# Mutating a nanobody against a RelE/StbE family toxin

The target was a type II toxin-antitoxin system mRNA interferase toxin of the RelE/StbE family, from Planctomycetia.

Target sequence: MAKLPNSFRSRNRTTKDFRDLFARLPRRIQELTRSACVLFDADPDHPSLRHHKLDDLKKASHLPDSFSVSITMQYRAIYFVDNNGINVWYWIGTHADCDTFTGKK

Starting nanobody, numbered sequentially along the chain: EVQLQASGGGLVQPGGSLRLSCAASGITVSTAVTSWYRQAPGKQREVVATISIIGRTIYQDSVEGRFTISRDMAKNTVYLQMNSLKPEDTAVYFCNAKVVRDSILDYWGQGTQVTVSS

Predicted structure:
């Protein structure tokens, strides 16, 4: 199986739920996700990532202290920071599904 | 085996205070997202207060300023201090822990009744 770079894995991990969601994505989006991970590792504040903290809305399904990163204009990934400072990626999907997951829609 | 044991409920007059406790075993509270939920008769269970893994607290609007969620790492216990209690706070209160391993695992304690009687 293709793996993310070692430098990325030292500060980041994925959950099974994330990997299951990722496996359902179109292959082009899977490759762009790997490219976005490389970019995130190099510069998490790069404008194309649209990196930001998620609001803790009452109807949201996401965990507190979660962050969103864009893969494309239509796809996003979500992580939270654990007590060891590791980014734990636990959700990926379309922008529309992200709005539902985060309670914006 | 993960267990969450909620206690501290009771009958109290409006304006009174109670402290709920949720003793955890099989997990460490500092590695979990822990929450208090409540369910009044005929209503859906709702989140009241949450404390994140890094210790940040989040409250339902109706309880903010009156309730305080906290953790005691030495006792592996989560608390809900409830002040200025109102009749609408009457419910069964449940503690919940979300633990992230390879999946997000959701654990529930048994409920403790809080009754605020005028």
């Amino acid at each position: 199986m293709a793996k993310l770079p070692n430098s990325f894995r030292s500060r980041n991990r994925t959950t099974k739920d994330f990997r299951d969601l990722f496996a359902r994505l179109p292959r082009r989006i899977q490759e762009l996700t790997r490219s976005a991970c490389v970019l995130f590792d190099a510069d998490p504040d790069h404008p194309s990532l649209r990196h930001h903290k998620l609001d803790d809305l009452k109807k949201a399904s996401h965990l507190p202290d979660s962050f969103s990163v864009s893969i494309t204009m239509q796809y996003r990934a979500i992580y939270f920071v654990d007590n060891n400072g590791i980014n734990v990626w636990y959700w990926i999907g379309t922008h529309a599904d992200c709005d539902t997951f985060t309670g914006k829609k | 085996e993960v267990q969450l044991q909620a206690s501290g409920g009771g009958l109290v007059q409006p304006g009174g205070s109670l402290r709920l406790s949720c003793a955890a075993s099989g997990i460490t509270v500092s590695t979990a997202v822990t929450s208090w939920y409540r369910q009044a008769p005929g209503k859906q269970r709702e989140v009241v207060a949450t404390i994140s893994i890094i210790g940040r607290t989040i409250y339902q609007d109706s309880v903010e300023g009156r309730f305080t969620i906290s953790r005691d790492m030495a006792k592996n216990t989560v608390y809900l201090q409830m002040n200025s209690l109102k009749p609408e706070d009457t419910a069964v209160y449940f503690c919940n822990a979300k633990v992230v391993r390879d999946s997000i695992l959701d654990y529930w304690g048994q409920g403790t009744q809080v009754t605020v009687s005028s």

All structures and binding outcomes described here are computed predictions, not measurements.

Candidate 1 introduced R56E and S103Y into the starting nanobody. Computed binding went down sharply, and no reliable pose emerged. In CDR2, R56 had formed salt bridges with the target's D56 and D65, despite lying near the target's positive K53. A glutamate would face those aspartates with their own charge, a plausible cause of the loss. However, S103 in CDR3, which had only grazed the target's D17, became much bulkier at the same time. The starting design remained the parent sequence.

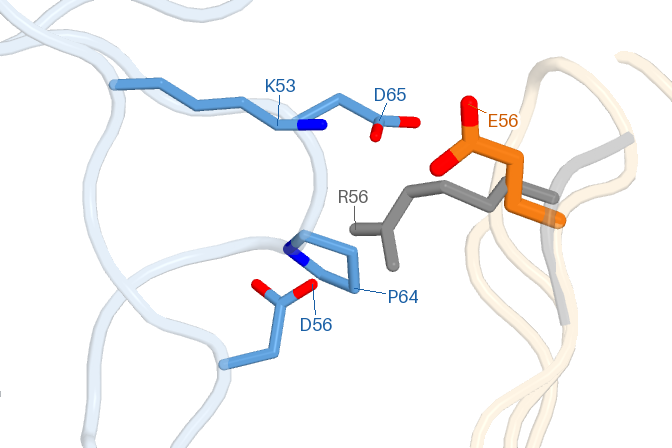
R56E near the target's K53, D56, P64 and D65, with the old side chain in gray, the new one in orange and target residues in blue. Each close-up shows one of several predicted models, with close polar atoms joined by dashes; some don't hold up in repeat predictions, and the text doesn't count them.

Candidate 2 made two CDR1 mutations, T31N and V33D, which were predicted to strengthen binding. T31 had hardly reached the target's N83, whereas N31 hydrogen-bonded to it, as suits two amides that can each donate and accept. D33 rested against the target's P64 just as valine had. The new hydrogen bond was the likelier source of the gain, although neither mutation was tested alone. Both entered the parent sequence.

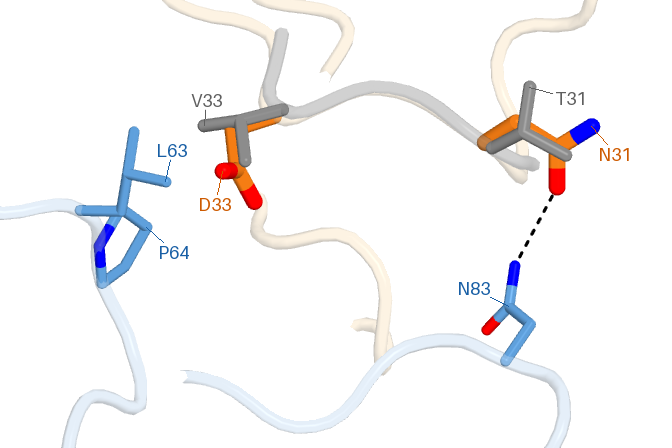
V33D and T31N with the target's L63, P64 and N83.

Candidate 3 combined S30R, I54T and S103T, and computed binding went up. R30 kept the backbone hydrogen bond that serine had made to the target's N83. I54 had merely leaned on the target's D65, but T54 hydrogen-bonded to it, and T103 did the same with the target's D17, where S103 had only brushed neighboring K16. Elsewhere, the binder's R56 settled against D65, while its D102 lost a hydrogen bond to the K16 backbone. Pairing hydroxyls with carboxylates probably outweighed that loss. All three mutations were carried forward.

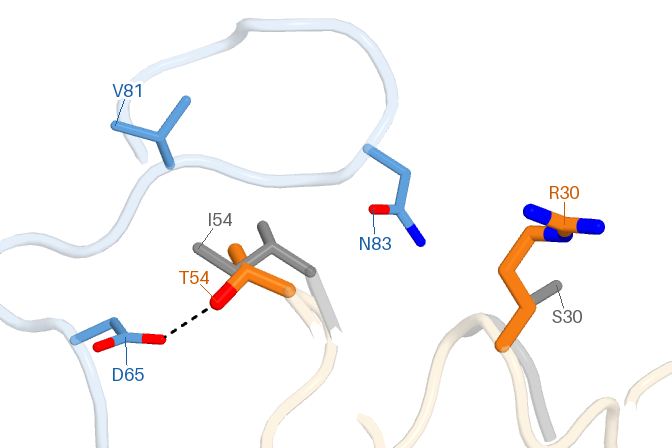
I54T and S30R with the target's D65, V81 and N83.

Candidate 4 carried S52R and T54V in CDR2. The pair was predicted to weaken binding greatly and gave no dependable pose. S52 had sat against the target's P64, and both it and T54 had hydrogen-bonded to the target's D65. Valine has threonine's shape without its hydroxyl, and arginine, although attracted to aspartate, may have been too long for the space serine filled. The parent sequence was kept.

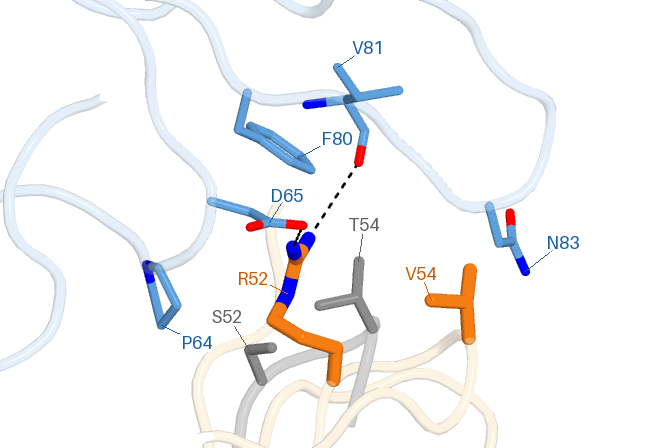
S52R and T54V with the target's P64, D65, F80, V81 and N83.

Candidate 5 brought in D33I, R56F and K98M. Computed binding fell steeply, leaving no trustworthy pose. In the parent sequence, D33 touched the target's P64 and K98 touched its L63, both nonpolar partners that might accept isoleucine or methionine. Phenylalanine, however, could not replace the salt bridges from R56 to the target's D56 and D65. That made R56F the leading suspect in this discarded set.

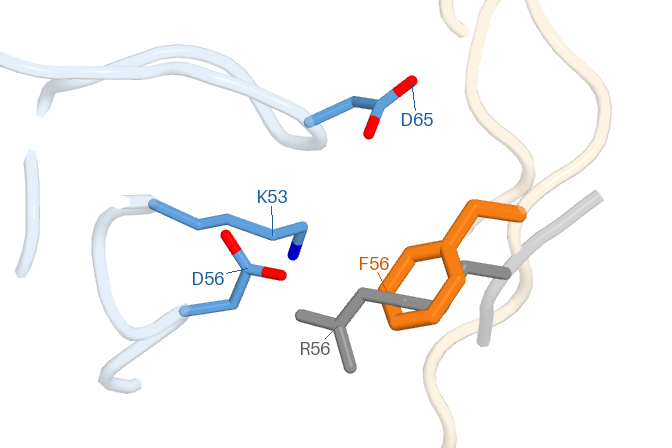
R56F with the target's K53, D56 and D65.

Candidate 6 paired D33M with S52W and was predicted to weaken binding. M33 still lay against the target's P64. W52 spread across the target's L63, P64, D65 and F80, trading serine's hydrogen bond to D65 for one to the P64 backbone, and the binder's V100 gained a backbone hydrogen bond to the target's R13. But the binder's I58, T103 and I104 lost their respective contacts with the target's D56, D17 and Y90. The large ring may have won local contact by shifting the rest of the nanobody. Neither mutation was retained.

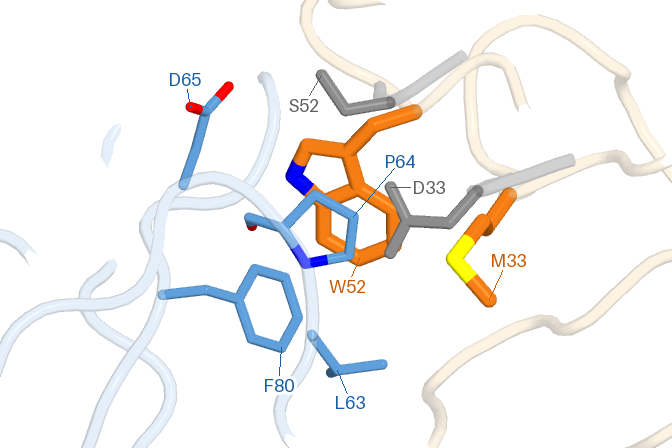
S52W and D33M with the target's L63, P64, D65 and F80.

Candidate 7 tested N31Y and D102Q. Computed binding dropped a long way, and the nanobody could not be placed with confidence. N31 had hydrogen-bonded to the target's N83, while D102 had made a backbone-to-backbone hydrogen bond with the target's K16 and a salt bridge with its R19. Glutamine could in principle keep the backbone bond but lacks the charge, and tyrosine is much larger than asparagine. Either could have done the damage, and the parent sequence stood.

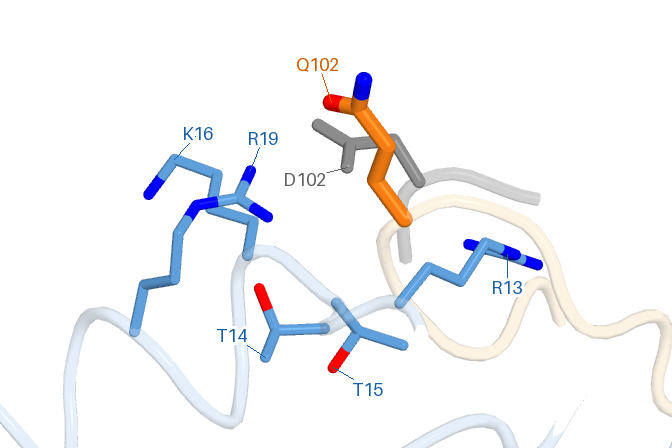
D102Q, overlaid on the parent's pose, with the target's R13, T14, T15, K16 and R19.

Candidate 8 contained T50Y and S52W, which were predicted to weaken binding severely, with no credible pose. T50 had only skimmed the target's P64, beside the spot where S52 touched P64 and hydrogen-bonded to D65. Two aromatic rings probably crowded this loop of the target. The loss exceeded that of candidate 6, which shared S52W, but the accompanying mutations differed. Both changes were dropped.

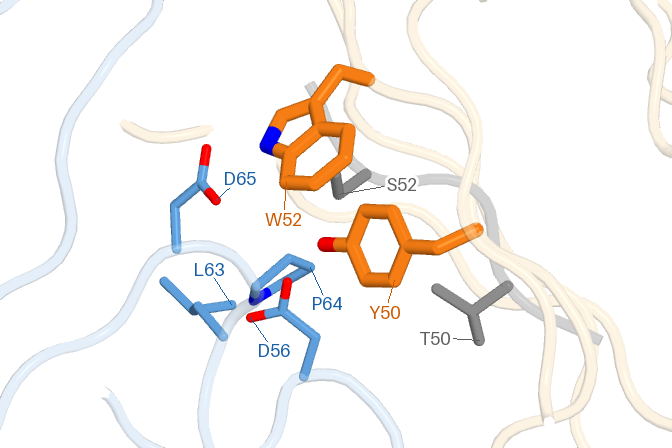
S52W and T50Y with the target's D56, L63, P64 and D65.

Candidate 9 joined R56L to V100D. Computed binding went far down, and no pose was convincing. Leucine removed the charge that had paired R56 with the target's D56 and D65. In CDR3, V100 had rested on the target's F80, where an aspartate would bring a charge against a nonpolar ring. Both mutations looked chemically unfavorable, and the parent sequence was unchanged.

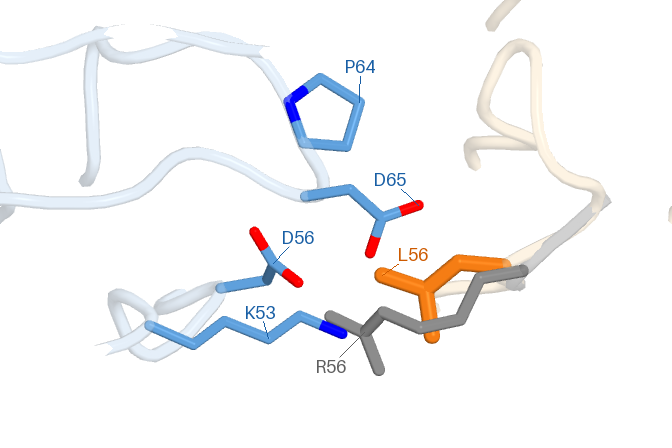
R56L, overlaid on the parent's pose, with the target's K53, D56, P64 and D65.

Candidate 10 altered CDR3 with R101K and D102G, and computed binding went down. R101 had made a backbone hydrogen bond to the target's R13, whereas K101 held no lasting contact. G102 hydrogen-bonded backbone to backbone with the target's K16 and D17, but could not keep aspartate's salt bridge to R19. The binder's R30 also gained contact with the target's N83. The lost charge or a more flexible loop may have explained the decline, and the pair was set aside.

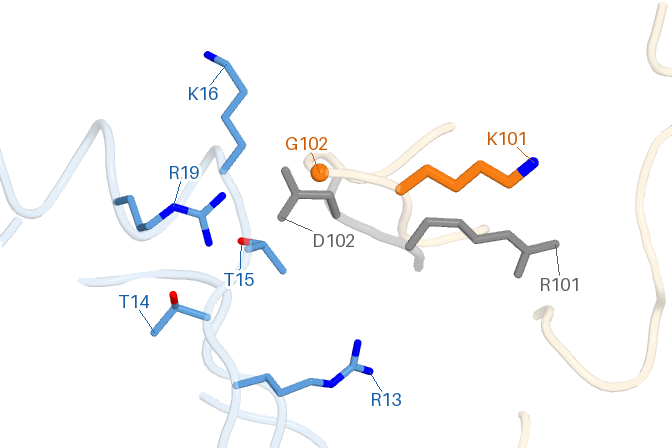
D102G and R101K with the target's R13, T14, T15, K16 and R19.

Candidate 11 introduced T54P, V100G and I104S. Together they were predicted to weaken binding drastically, and no reliable pose was found. Proline removed the hydroxyl that T54 had offered the target's D65. Glycine and serine removed the branched nonpolar side chains that had covered the target's F80 and Y90, respectively. With so much taken away at once, no single cause could be assigned, and none of the three was kept.

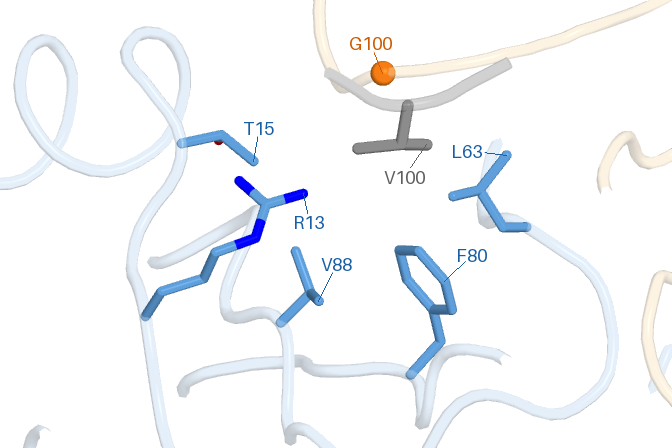
V100G, overlaid on the parent's pose, with the target's R13, T15, L63, F80 and V88.

Candidate 12 combined R30G, R56F and I58F. A large fall in computed binding followed, with the pose left uncertain. R30 had bonded to the target's N83 through its backbone, which glycine could still do, though with more flexibility. R56F again removed the salt bridges to the target's D56 and D65, and I58F put a second ring where isoleucine had touched that same D56. Aromatic bulk seemed a poor match for this acidic patch, so far as a triple mutant could show. The parent sequence stayed in place.

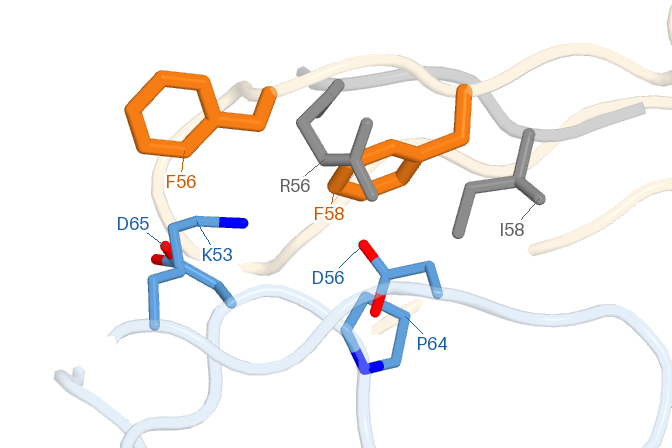
I58F and R56F with the target's K53, D56 and D65.

Candidate 13 made the CDR2 mutations T57A and Y59F, and computed binding went up. Neither position held a steady contact with the target before or after. Between them, the binder's I58 gained contact with the target's P64, while R56 stopped pressing against the target's D65 but kept its salt bridges. A small adjustment of the loop was possible, but the contacts did not clearly explain the gain. Both mutations joined the parent sequence.

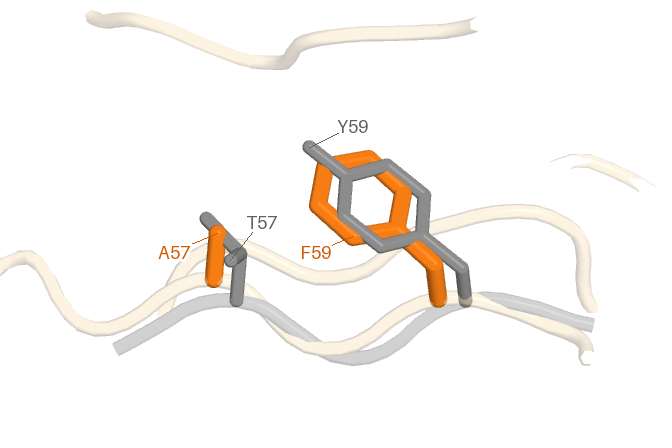
T57A and Y59F, with no target residue near enough to be drawn.

Candidate 14 carried I53Y, I58L and I104N, a set predicted to weaken binding greatly. No dependable pose remained. The binder's I53 had rested on the target's F80 and D82, and its I58 on the target's D56 and P64. I104 had covered the target's Y90 while making a backbone hydrogen bond to D17. The mutations respectively enlarged, reshaped and made polar these side chains, so any of them could have spoiled the fit. All were discarded.

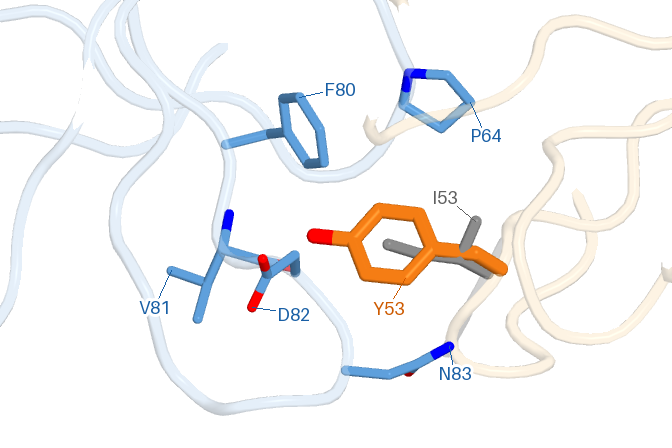
I53Y, overlaid on the parent's pose, with the target's P64, F80, V81, D82 and N83.

Candidate 15 tried N31Q, T54V and I104V. Computed binding went down sharply. Q31, longer by one methylene, lost the hydrogen bond to the target's N83 and found no stable partner. V54 could not hydrogen-bond to the target's D65 and only grazed it and N83. The shorter V104 lost both the contact with the target's Y90 and the backbone bond to D17, merely brushing D17 and L63. Conservative mutations had together loosened all three CDRs, and the parent sequence was retained.

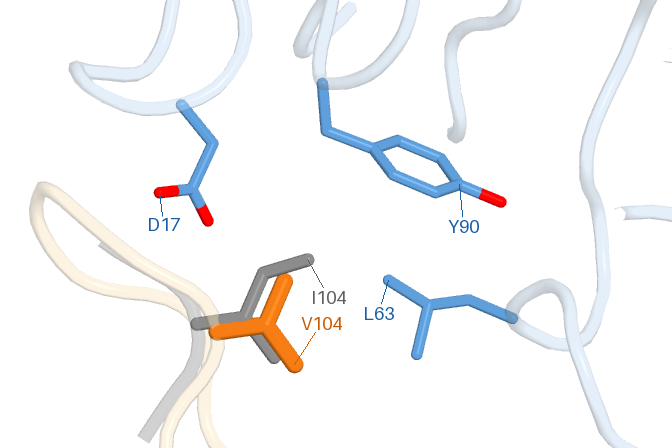
I104V with the target's D17, L63 and Y90.

Candidate 16 introduced R56D and T103D. These were predicted to weaken binding by a wide margin, without a trustworthy pose. R56 had paired with the target's D56 and D65, and T103 had hydrogen-bonded to the target's D17. Each new aspartate would therefore face negative charge, making repulsion the likely explanation. Neither was adopted.

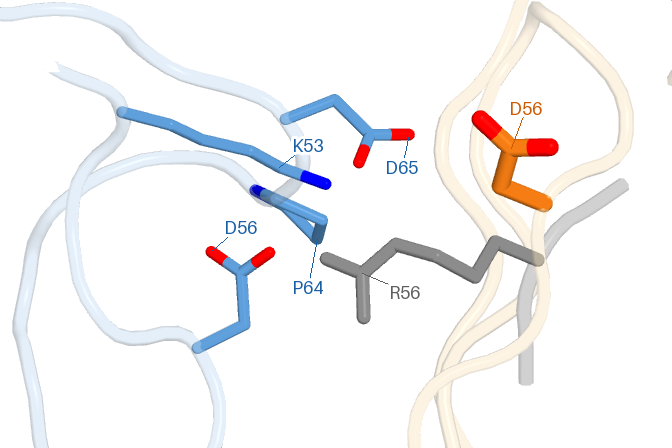
R56D with the target's K53, D56, P64 and D65.

The best design was candidate 13, which had accumulated S30R, T31N, V33D, I54T, T57A, Y59F and S103T. Its computed binding was far stronger than that of the starting nanobody, and its interface was predicted with moderate confidence.

Final sequence: EVQLQASGGGLVQPGGSLRLSCAASGITVRNADTSWYRQAPGKQREVVATISITGRAIFQDSVEGRFTISRDMAKNTVYLQMNSLKPEDTAVYFCNAKVVRDTILDYWGQGTQVTVSS

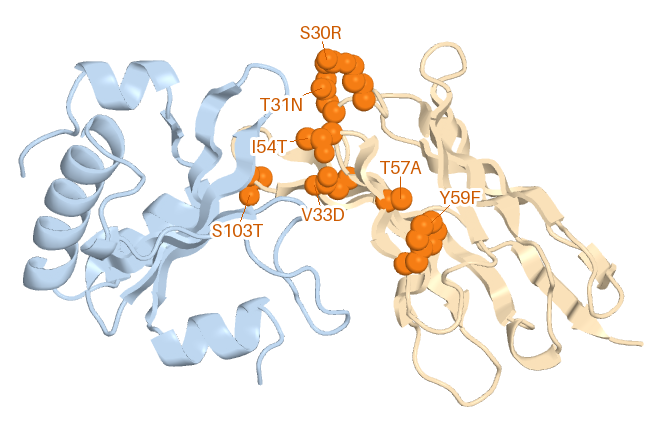
The whole final complex, with the target in pale blue, the binder in pale orange and side chains that differ from the start as orange spheres.

Against this target, the predictions favored compact polar side chains at the binder's hydrogen-bonding positions: S52 and T54 for the target's D65, T103 for its D17, and N31 for its N83. They favored arginine at binder position 56, facing the target's D56 and D65, since every candidate that replaced it lost much of its computed binding. Branched nonpolar residues suited the remaining surface, with the binder's I53 and V100 on F80, I58 on P64 and I104 on Y90. The binder's R101 and D102 held the target's R13 and K16 through backbone bonds and were best left alone, although D102's salt bridge to R19 was absent from the final model.

Because mutations always came in groups, these preferences were inferences. The predictions argued against acidic residues facing the target's aspartates, bulky residues at binder position 52, removing the hydroxyl at 54, and shrinking the nonpolar side chains at 100 and 104 or making them polar.